# An antibody Fv against bacterial ferritin

The starting design is an antibody Fv whose heavy-chain loops lie across the helices of a bacterial ferritin and reach a neighbouring loop, with the light chain alongside. Structures are modelled, and every effect on binding is a computed judgement of the interface, never a measurement.

Target: MSKSDLPFHYSDKRISDKMEAALNEQMMTEAAQAQAYLALGSWAEVNNYDGVADFFYKHSAEERNHMFKFLEYINERGGEAKIGAIPAPRDNPSDLESCIEDIWQHELDNSRKIYALVDLALEERDWATFNFLQWFVKEQIEEEALIGDLRDKFSLASREKQDNQNFYSFDRDMSNASQSGEIPREKSLDE

Starting design: VH: QVQLQQPGAELVKPGASVKVSCKASGYTYINPSIYWVKQRPGQGLEWIGRIYLVIELVNYNQKFKGKATLTVDKSSSTAYMQLSSLTSEDSAVYYCAIYSSLPYYYDEYWGQGTSVTVSS VL: DIVMTQSQKFMSTSVGDRVSVTCKASQNIYRGLAWYQQKPGQSPKALIYSASNRFSGVPDRFTGSGSGTDFTLTISNVQSEDLAEYFCQQYYSETYTFGAGTKLELK

Structure prediction before any mutation:
Amino acid sequence: MSKSDLPFHYSDKRISDKMEAALNEQMMTEAAQAQAYLALGSWAEVNNYDGVADFFYKHSAEERNHMFKFLEYINERGGEAKIGAIPAPRDNPSDLESCIEDIWQHELDNSRKIYALVDLALEERDWATFNFLQWFVKEQIEEEALIGDLRDKFSLASREKQDNQNFYSFDRDMSNASQSGEIPREKSLDE
Amino acid sequence: QVQLQQPGAELVKPGASVKVSCKASGYTYINPSIYWVKQRPGQGLEWIGRIYLVIELVNYNQKFKGKATLTVDKSSSTAYMQLSSLTSEDSAVYYCAIYSSLPYYYDEYWGQGTSVTVSS
Amino acid sequence: DIVMTQSQKFMSTSVGDRVSVTCKASQNIYRGLAWYQQKPGQSPKALIYSASNRFSGVPDRFTGSGSGTDFTLTISNVQSEDLAEYFCQQYYSETYTFGAGTKLELK
């Protein structure tokens, strides 16, 4: 069989240079988010918010698994996943209220980044990447709902009597949420 | 060191277009973005829009849709803002700013500004 | 668009004083607020992000506070180099907006 009998001479790389760069950027974004959640977990533990700390440590591991999903996809499509430096997260929260509000902004920003990748995939008619990204679209819907619920519960607790009992009741509720199985999504991450 | 280089001044005629450059270097941001700001004398700051440098997606302030066009040349690490159909209302100082859009990694630096003067 | 209101256009102060610049958002922006300093003939410089976090190299005498709709930039022990215009900015929404600015002047 000669080479002229093959249907196509195809490049090993099945994503554009622009998409490869964008996916690598998001891979590193997930890694940086894992580092940020790890730092928040440590902060929460030092401040005796053990349920919040458990929640953040599990979220850190989840973001790390998100990084691996991007890494594997980039390499599978014949690109090269490029592991860069991750700087230290800049600041610890001053209190639990600021921490929860910052996480909400963080999750909104992450959703916007995922949607920007979807927009690029559609613009390039990169259907394989569009399909790959749908896992993250679904994941972000769930993450927004989770963090939004926690923020709303904290806001309600804050409006009532402002004392440490309300914050420690909230911390216990966070510990229960982290144990519910919503955090470890092994089947979702293995897809 | 983060550096943003903008031209100091542009003198242009009404009805023409101008393309203002913003060359960025020395940043180590994971997710870098550039946004543009207009400042008229004695007035505040108006946000024009942002461009994500890697994905090249642009978000515009609705007030500037049709007036401003944001692009980037990744090979030269240079962002551009084109202003079209210039009028005297477009005479202003225009700044670019580079920043990381990641919470907890937030960092931001501004260019020195470009003075655009629209006169006949 | 989210309107950012700085009701004080000018504030007079002396070196060593404590001064507070206020900013009000037209809706809840949580902690999605930054503060900027602009000296005459210079570009703006970022001071504060997330309502209270200092950018690198910003002196301790600059402190930000507040969340929701009401925000304050406090400058303790004012120095002559702090005489500038101060702007708040929200970045909670996809369209960023600035306050009109507050000029800090020598008494």

Numbering runs sequentially along each chain, without an antibody scheme. Binder residues are marked heavy or light. Heavy CDR3 lies between the target's helices and its loop at Pro87 to Arg90, while heavy CDR2 rests on target Ala21, Ala116 and Leu117. Each variant is compared with the working design, the best so far.

## The heavy loops and their light-chain neighbours

Problem. Heavy Ile30 rests on target Met28, and heavy Asn31 on target Glu25 and Lys113. What do heavy Ile30Met and Asn31Val do to predicted affinity?

Solution. They reduce it sharply, and the model finds no reliable placement. Valine may suit those charged neighbours poorly, or methionine may be too long; the pair cannot be separated.

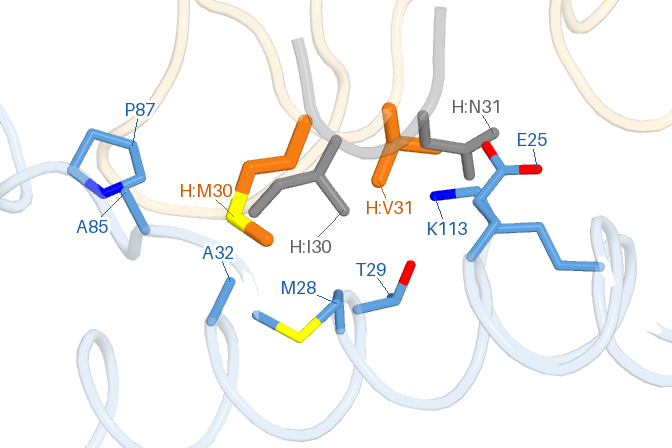
Heavy Ile30Met and Asn31Val near target Glu25, Met28 and Lys113, with old side chains gray, new ones orange and target residues blue. The close-ups each come from a single predicted structure, whose polar contacts are dashed; a bond that most other predictions lack is treated as absent in the text.

Problem. Heavy Tyr105 hydrogen-bonds to the target's Ala32 backbone and lies against its Pro87, Ala88 and Pro89. Light Glu94 grazes target Arg112. Which way does predicted affinity move with heavy Tyr105Ser and light Glu94Trp?

Solution. Steeply downward, with no dependable pose. Serine cannot cover the prolines as a ring does, though the bulky tryptophan could also be responsible.

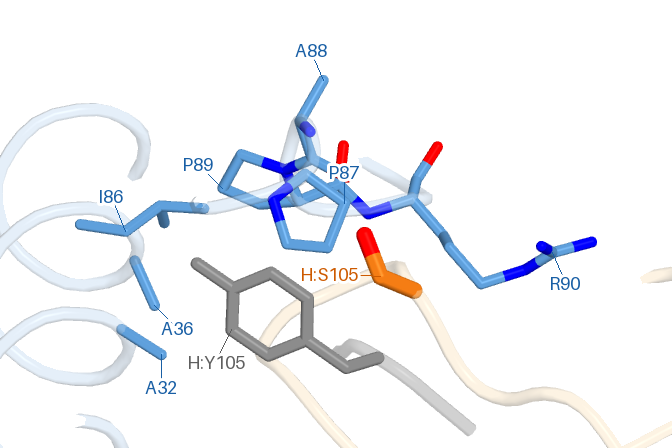
Heavy Tyr105Ser, laid onto the earlier design's pose, near target Ala32, Pro87 and Pro89.

Problem. Heavy Val54 sits on target Ala21 and Glu25. Light Tyr30 leans on target Arg151 and hydrogen-bonds to it. Do heavy Val54His and light Tyr30Glu sacrifice predicted binding strength?

Solution. Yes, a great deal, and the docking becomes uncertain. Histidine may crowd the helix, or glutamate may be repelled by nearby target Glu101.

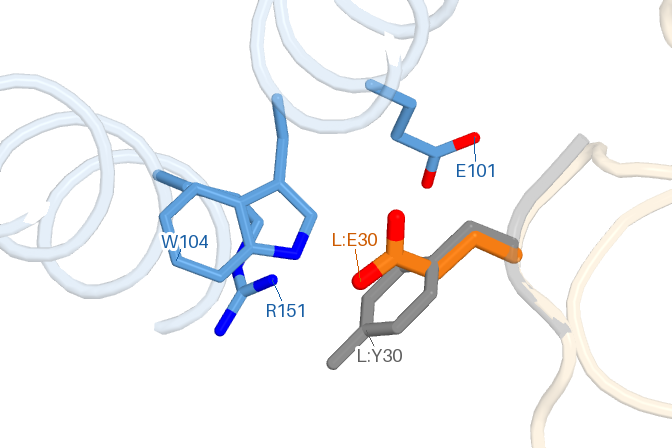
Light Tyr30Glu, laid onto the earlier design's pose, near target Glu101, Trp104 and Arg151.

Problem. Heavy Tyr105 bridges target Ala32 and the proline loop, while heavy Asp107 brushes target Arg90. What do heavy Tyr105Phe and Asp107Ser do to predicted affinity?

Solution. They cut it severely, leaving no trustworthy pose. Keeping the ring is not enough here. The missing hydroxyl may matter, or the aspartate may help shape heavy CDR3.

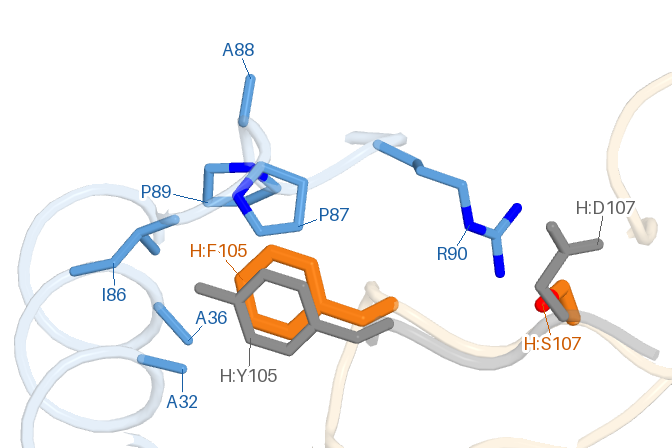
Heavy Tyr105Phe and Asp107Ser near target Ala32, Pro87 and Arg90.

## In and around heavy CDR3

Problem. Heavy Pro103 rests on target His106, and light Tyr96 has no lasting target contact. Where does predicted affinity go with heavy Pro103Leu and light Tyr96Trp?

Solution. Upward, and both swaps enter the working design. The leucine reaches target Ala36, Tyr37 and Asp102, and its backbone hydrogen-bonds to target His106. Leucine offers greater nonpolar reach and a backbone NH that proline lacks, a plausible source of the gain. The tryptophan stays clear of the target but could help indirectly.

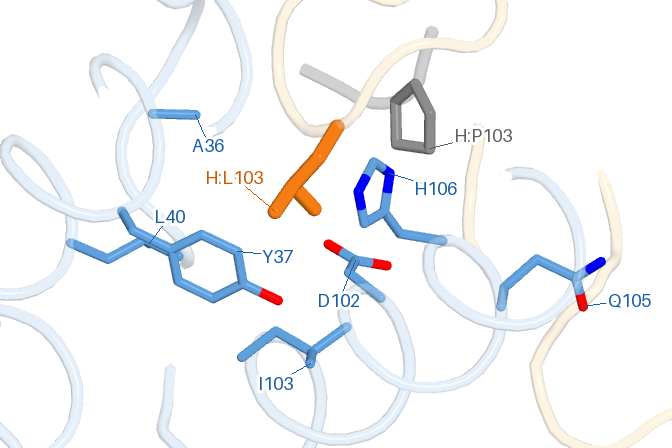
Heavy Pro103Leu among target Ala36, Tyr37, Asp102 and His106.

Problem. Heavy Ser101 only skims target Asp109 and Lys113, as light Phe55 does target Arg90. Is predicted strength sacrificed by heavy Ser101Phe and light Phe55Trp?

Solution. No, it is roughly preserved, and neither swap is kept. The phenylalanine meets target Gln105, His106 and Asp109, and the tryptophan lies on target Arg90, but heavy Tyr105 loses its bond to target Ala32. Extra bulk against these polar residues apparently buys little.

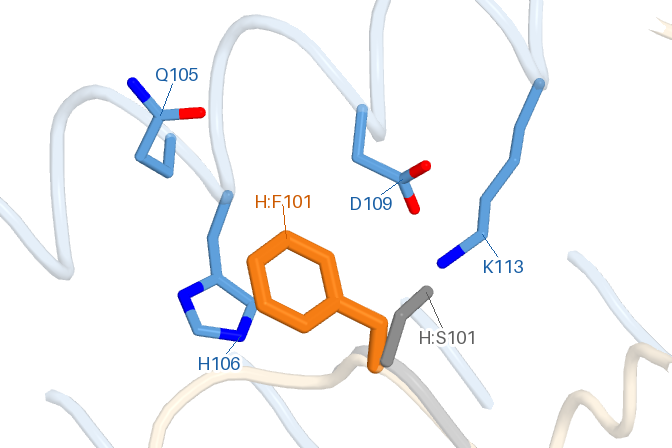
Heavy Ser101Phe near target Gln105, His106, Asp109 and Lys113.

Problem. Heavy Tyr104 touches target Leu40 and Pro93, hydrogen-bonds to target Asp102, and pairs backbone to backbone with target Arg90. What does heavy Tyr104Leu do to predicted affinity?

Solution. It raises it, and the swap is carried forward. Leucine keeps the backbone pairing and nestles against target Ala36, Leu40 and Pro89. A compact nonpolar side chain seems to fit this hollow better. The gain comes despite losing both the bond to target Asp102 and heavy Tyr105's bond to target Ala32, so neither appears essential.

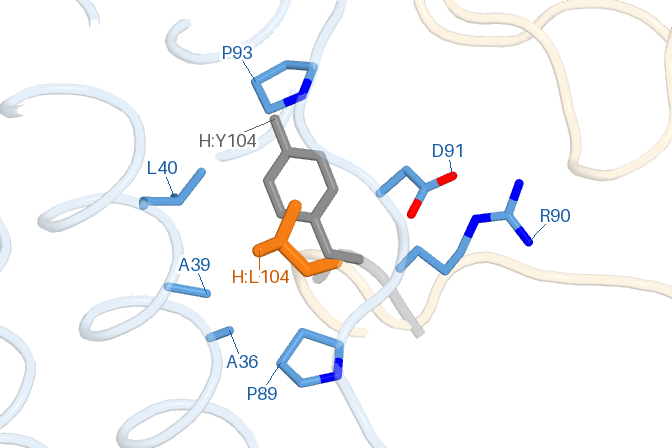
Heavy Tyr104Leu among target Ala36, Leu40, Pro89 and Arg90.

Problem. Heavy Ser101 now hydrogen-bonds to target Asp109, and the backbone of heavy Tyr106 to target Arg90. In which direction do heavy Ser101Lys and Tyr106His move predicted affinity?

Solution. It stays about level, so the working design stands. Lysine finds no stable partner, but heavy Tyr52 picks up target Asp109, perhaps compensating. Histidine retains the bond to target Arg90, as a backbone interaction would allow.

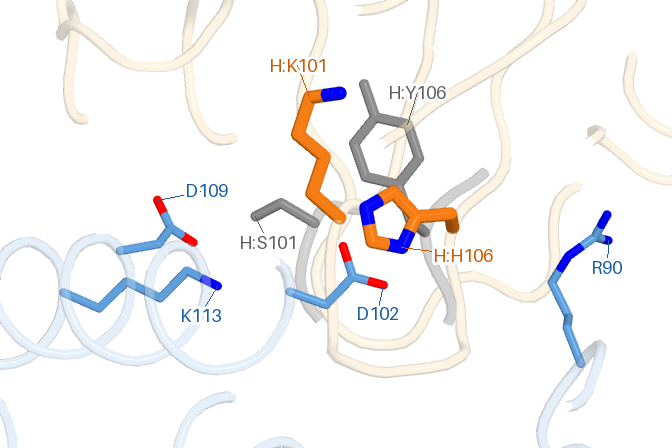
Heavy Tyr106His and Ser101Lys near target Arg90, Asp109 and Lys113.

## The light-chain face and the heavy-chain rim

Problem. Light Arg31 lies against target Ser98 and Glu101, and light Tyr91 just reaches target Gln105. Do light Arg31Val and Tyr91Ser cost predicted strength?

Solution. No, it holds about steady, and the swaps are set aside. Valine still touches target Glu101, and serine remains marginal. The arginine's charge seems dispensable despite its acidic surroundings.

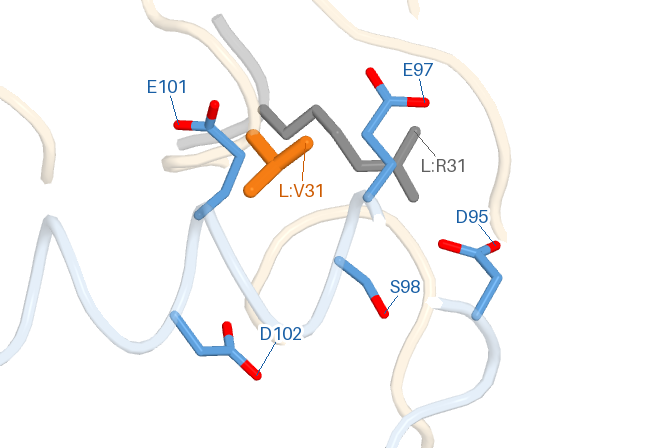
Light Arg31Val near target Ser98, Glu101 and Asp102.

Problem. Light Gly32 makes no consistent contact with the target. What does light Gly32Ala do to predicted affinity?

Solution. It leaves it about the same, and glycine stays. The added methyl grazes target Glu101 and Gln105, probably too lightly to matter.

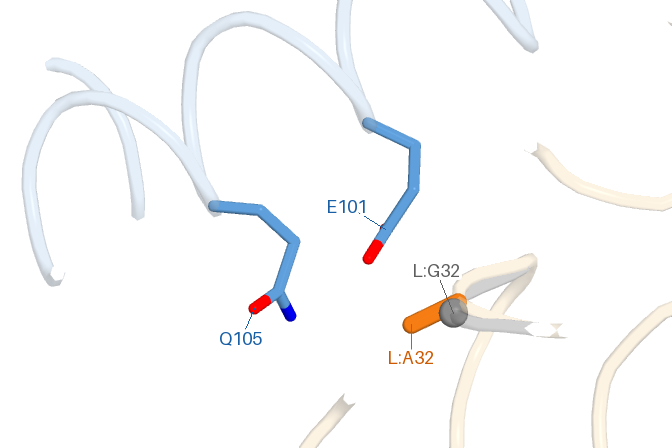
Light Gly32Ala near target Glu101 and Gln105.

Problem. Heavy Ile30 touches target Met28 and Ile86, and light Asn53 hydrogen-bonds to target Asp102. Which way do heavy Ile30Val and light Asn53Arg send predicted affinity?

Solution. Upward, and both join the working design. Valine keeps only target Met28. Arginine forms a salt bridge with target Asp91 and bonds to the target's Asn92 backbone. A long, positive side chain suits this acidic loop and may explain the gain, though neither swap is tested alone.

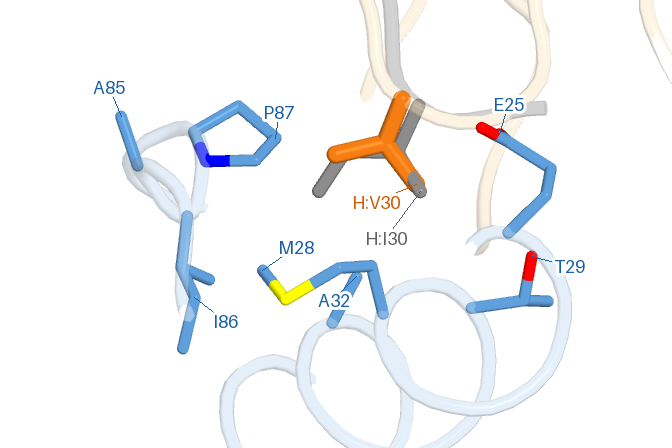
Heavy Ile30Val near target Met28, Ile86 and Pro87.

Problem. Heavy Val30 sits on target Met28. Light Tyr92 lies along target Glu101 and Gln105, hydrogen-bonding to the glutamate. Do heavy Val30Tyr and light Tyr92Thr give up predicted strength?

Solution. Yes, it falls. The new tyrosine adds target Glu25 and Ala85, but threonine hardly reaches the target. The binder shifts, and heavy Leu102 and Tyr105 lose contacts with the target's loop. The larger ring may gain local contacts at the expense of the overall fit.

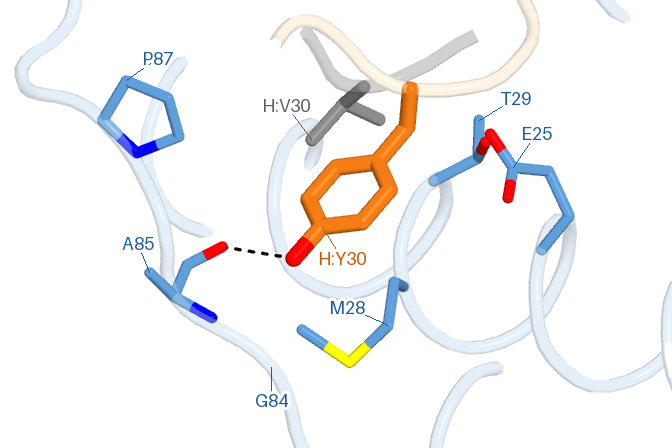
Heavy Val30Tyr near target Glu25, Met28 and Ala85.

Problem. Light Tyr92 still contacts target Glu101 and Gln105. What does light Tyr92Ile alone do to predicted affinity?

Solution. It changes little, and the swap is not adopted. Isoleucine only brushes target Gln105, so the tyrosine's contacts seem expendable. That points tentatively to heavy Val30Tyr as the trouble in the previous variant.

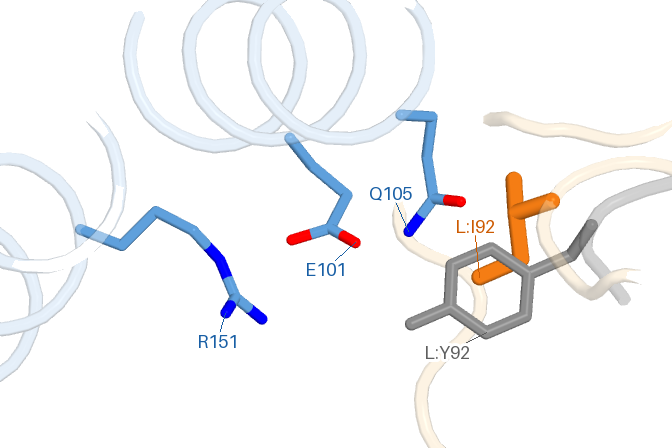
Light Tyr92Ile near target Glu101, Gln105 and Arg151.

Problem. Heavy Leu102 rests on target Pro87, with a backbone bond to target His106. Light Arg31 now touches target Ser98 and bonds to target Ser94. Where do heavy Leu102Asn and light Arg31Ser take predicted affinity?

Solution. Downward. Serine hydrogen-bonds to target Ser98, but asparagine keeps only a faint touch on target His106. Since light Arg31 was replaced earlier at little cost, losing the nonpolar leucine is the likelier cause.

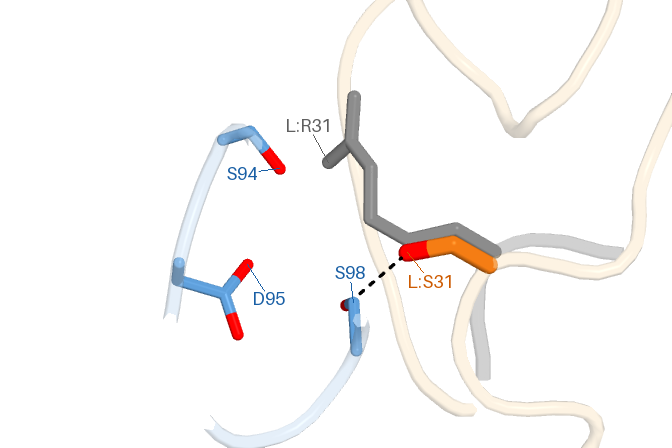
Light Arg31Ser near target Ser94, Asp95 and Ser98.

## The pocket between the helices and its flanks

Problem. Heavy Leu103 fits among target Ala36, Tyr37, Asp102 and Ile103, its backbone bonded to target His106. Does heavy Leu103Ile sacrifice predicted strength?

Solution. Yes, heavily. Isoleucine keeps the backbone bond and target Ile103, but trades the other pocket contacts for target Leu40 and His106. Heavy Leu102 also leaves target Pro87. The two side chains are equal in size, so branching next to the backbone probably spoils the fit.

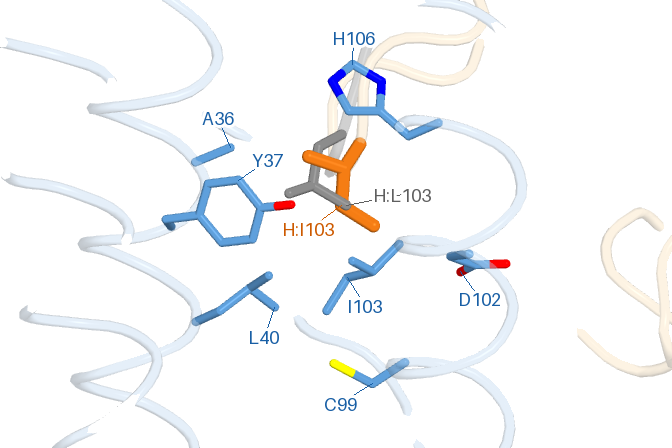
Heavy Leu103Ile among target Ala36, Tyr37, Leu40 and His106.

Problem. Heavy Arg50 lies near the like charge of target Arg112, and heavy Leu103 occupies its pocket. What do heavy Arg50Lys and Leu103Phe do to predicted affinity?

Solution. They reduce it greatly. Lysine has no lasting target contact. Phenylalanine touches target Ala36, Leu40 and His106 but loses target Tyr37 and the backbone bond. The ring probably seats poorly, although the lysine may share the blame.

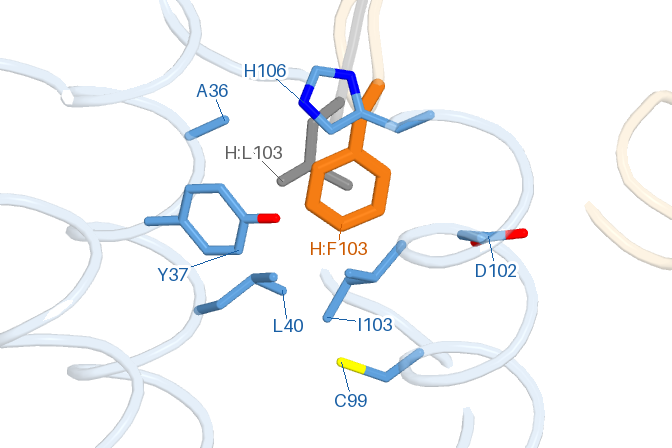
Heavy Leu103Phe among target Ala36, Tyr37, Leu40 and His106.

Problem. Heavy Tyr52 bonds to target Asp109 and rests on target Lys113, while light Tyr92 bonds to target Glu101. Which way does predicted affinity move with heavy Tyr52Asp and light Tyr92Glu?

Solution. Far downward. Aspartate scarcely reaches target Lys113. Glutamate gains a salt bridge with target Arg151 and a bond to target Gln105, but sits beside target Glu101. Both swaps put negative charge where a tyrosine bonded to an acid, so repulsion is a plausible cause.

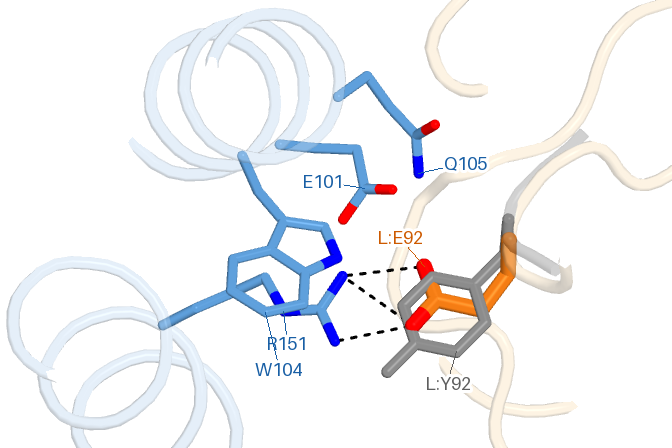
Light Tyr92Glu, with the old binder laid onto the new pose, near target Glu101, Gln105 and Arg151.

## The whole interface

The best design carries heavy Ile30Val, Pro103Leu and Tyr104Leu with light Asn53Arg and Tyr96Trp. It is predicted to bind far better than the start, with a confidently modelled interface.

Final design: VH: QVQLQQPGAELVKPGASVKVSCKASGYTYVNPSIYWVKQRPGQGLEWIGRIYLVIELVNYNQKFKGKATLTVDKSSSTAYMQLSSLTSEDSAVYYCAIYSSLLLYYDEYWGQGTSVTVSS VL: DIVMTQSQKFMSTSVGDRVSVTCKASQNIYRGLAWYQQKPGQSPKALIYSASRRFSGVPDRFTGSGSGTDFTLTISNVQSEDLAEYFCQQYYSETWTFGAGTKLELK

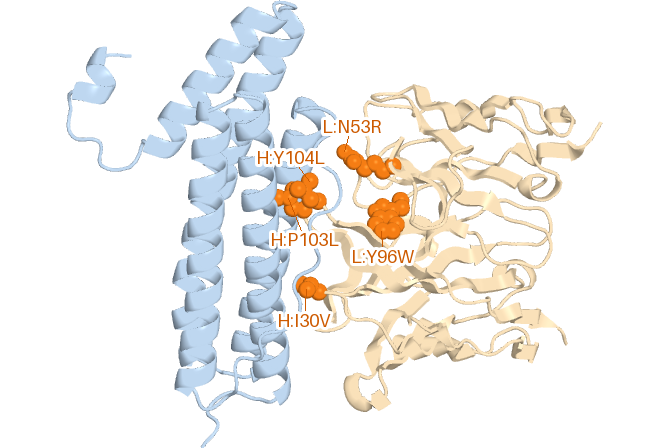
The final complex, with the target pale blue, the binder pale orange and side chains that differ from the start as orange spheres.

The predictions favor a nonpolar tip on heavy CDR3. Leucine suits heavy 103, against target Ala36 and Tyr37, and heavy 104, against target Leu40 and Pro89. Backbone bonds to target His106 and Arg90 accompany this packing. On less direct evidence from paired swaps, they also favor heavy Leu102 and Tyr105 over target Pro87, a compact nonpolar residue at heavy 30, heavy Tyr52 beside target Asp109, and arginine at light 53 facing target Asp91.

Heavy 101 and 106 and light 31, 32 and 91 appear more tolerant. The predictions argue most directly against isoleucine at heavy 103, and more tentatively against a ring at heavy 30 or 103, a polar residue at heavy 102, and acids near target Glu101 or Asp109.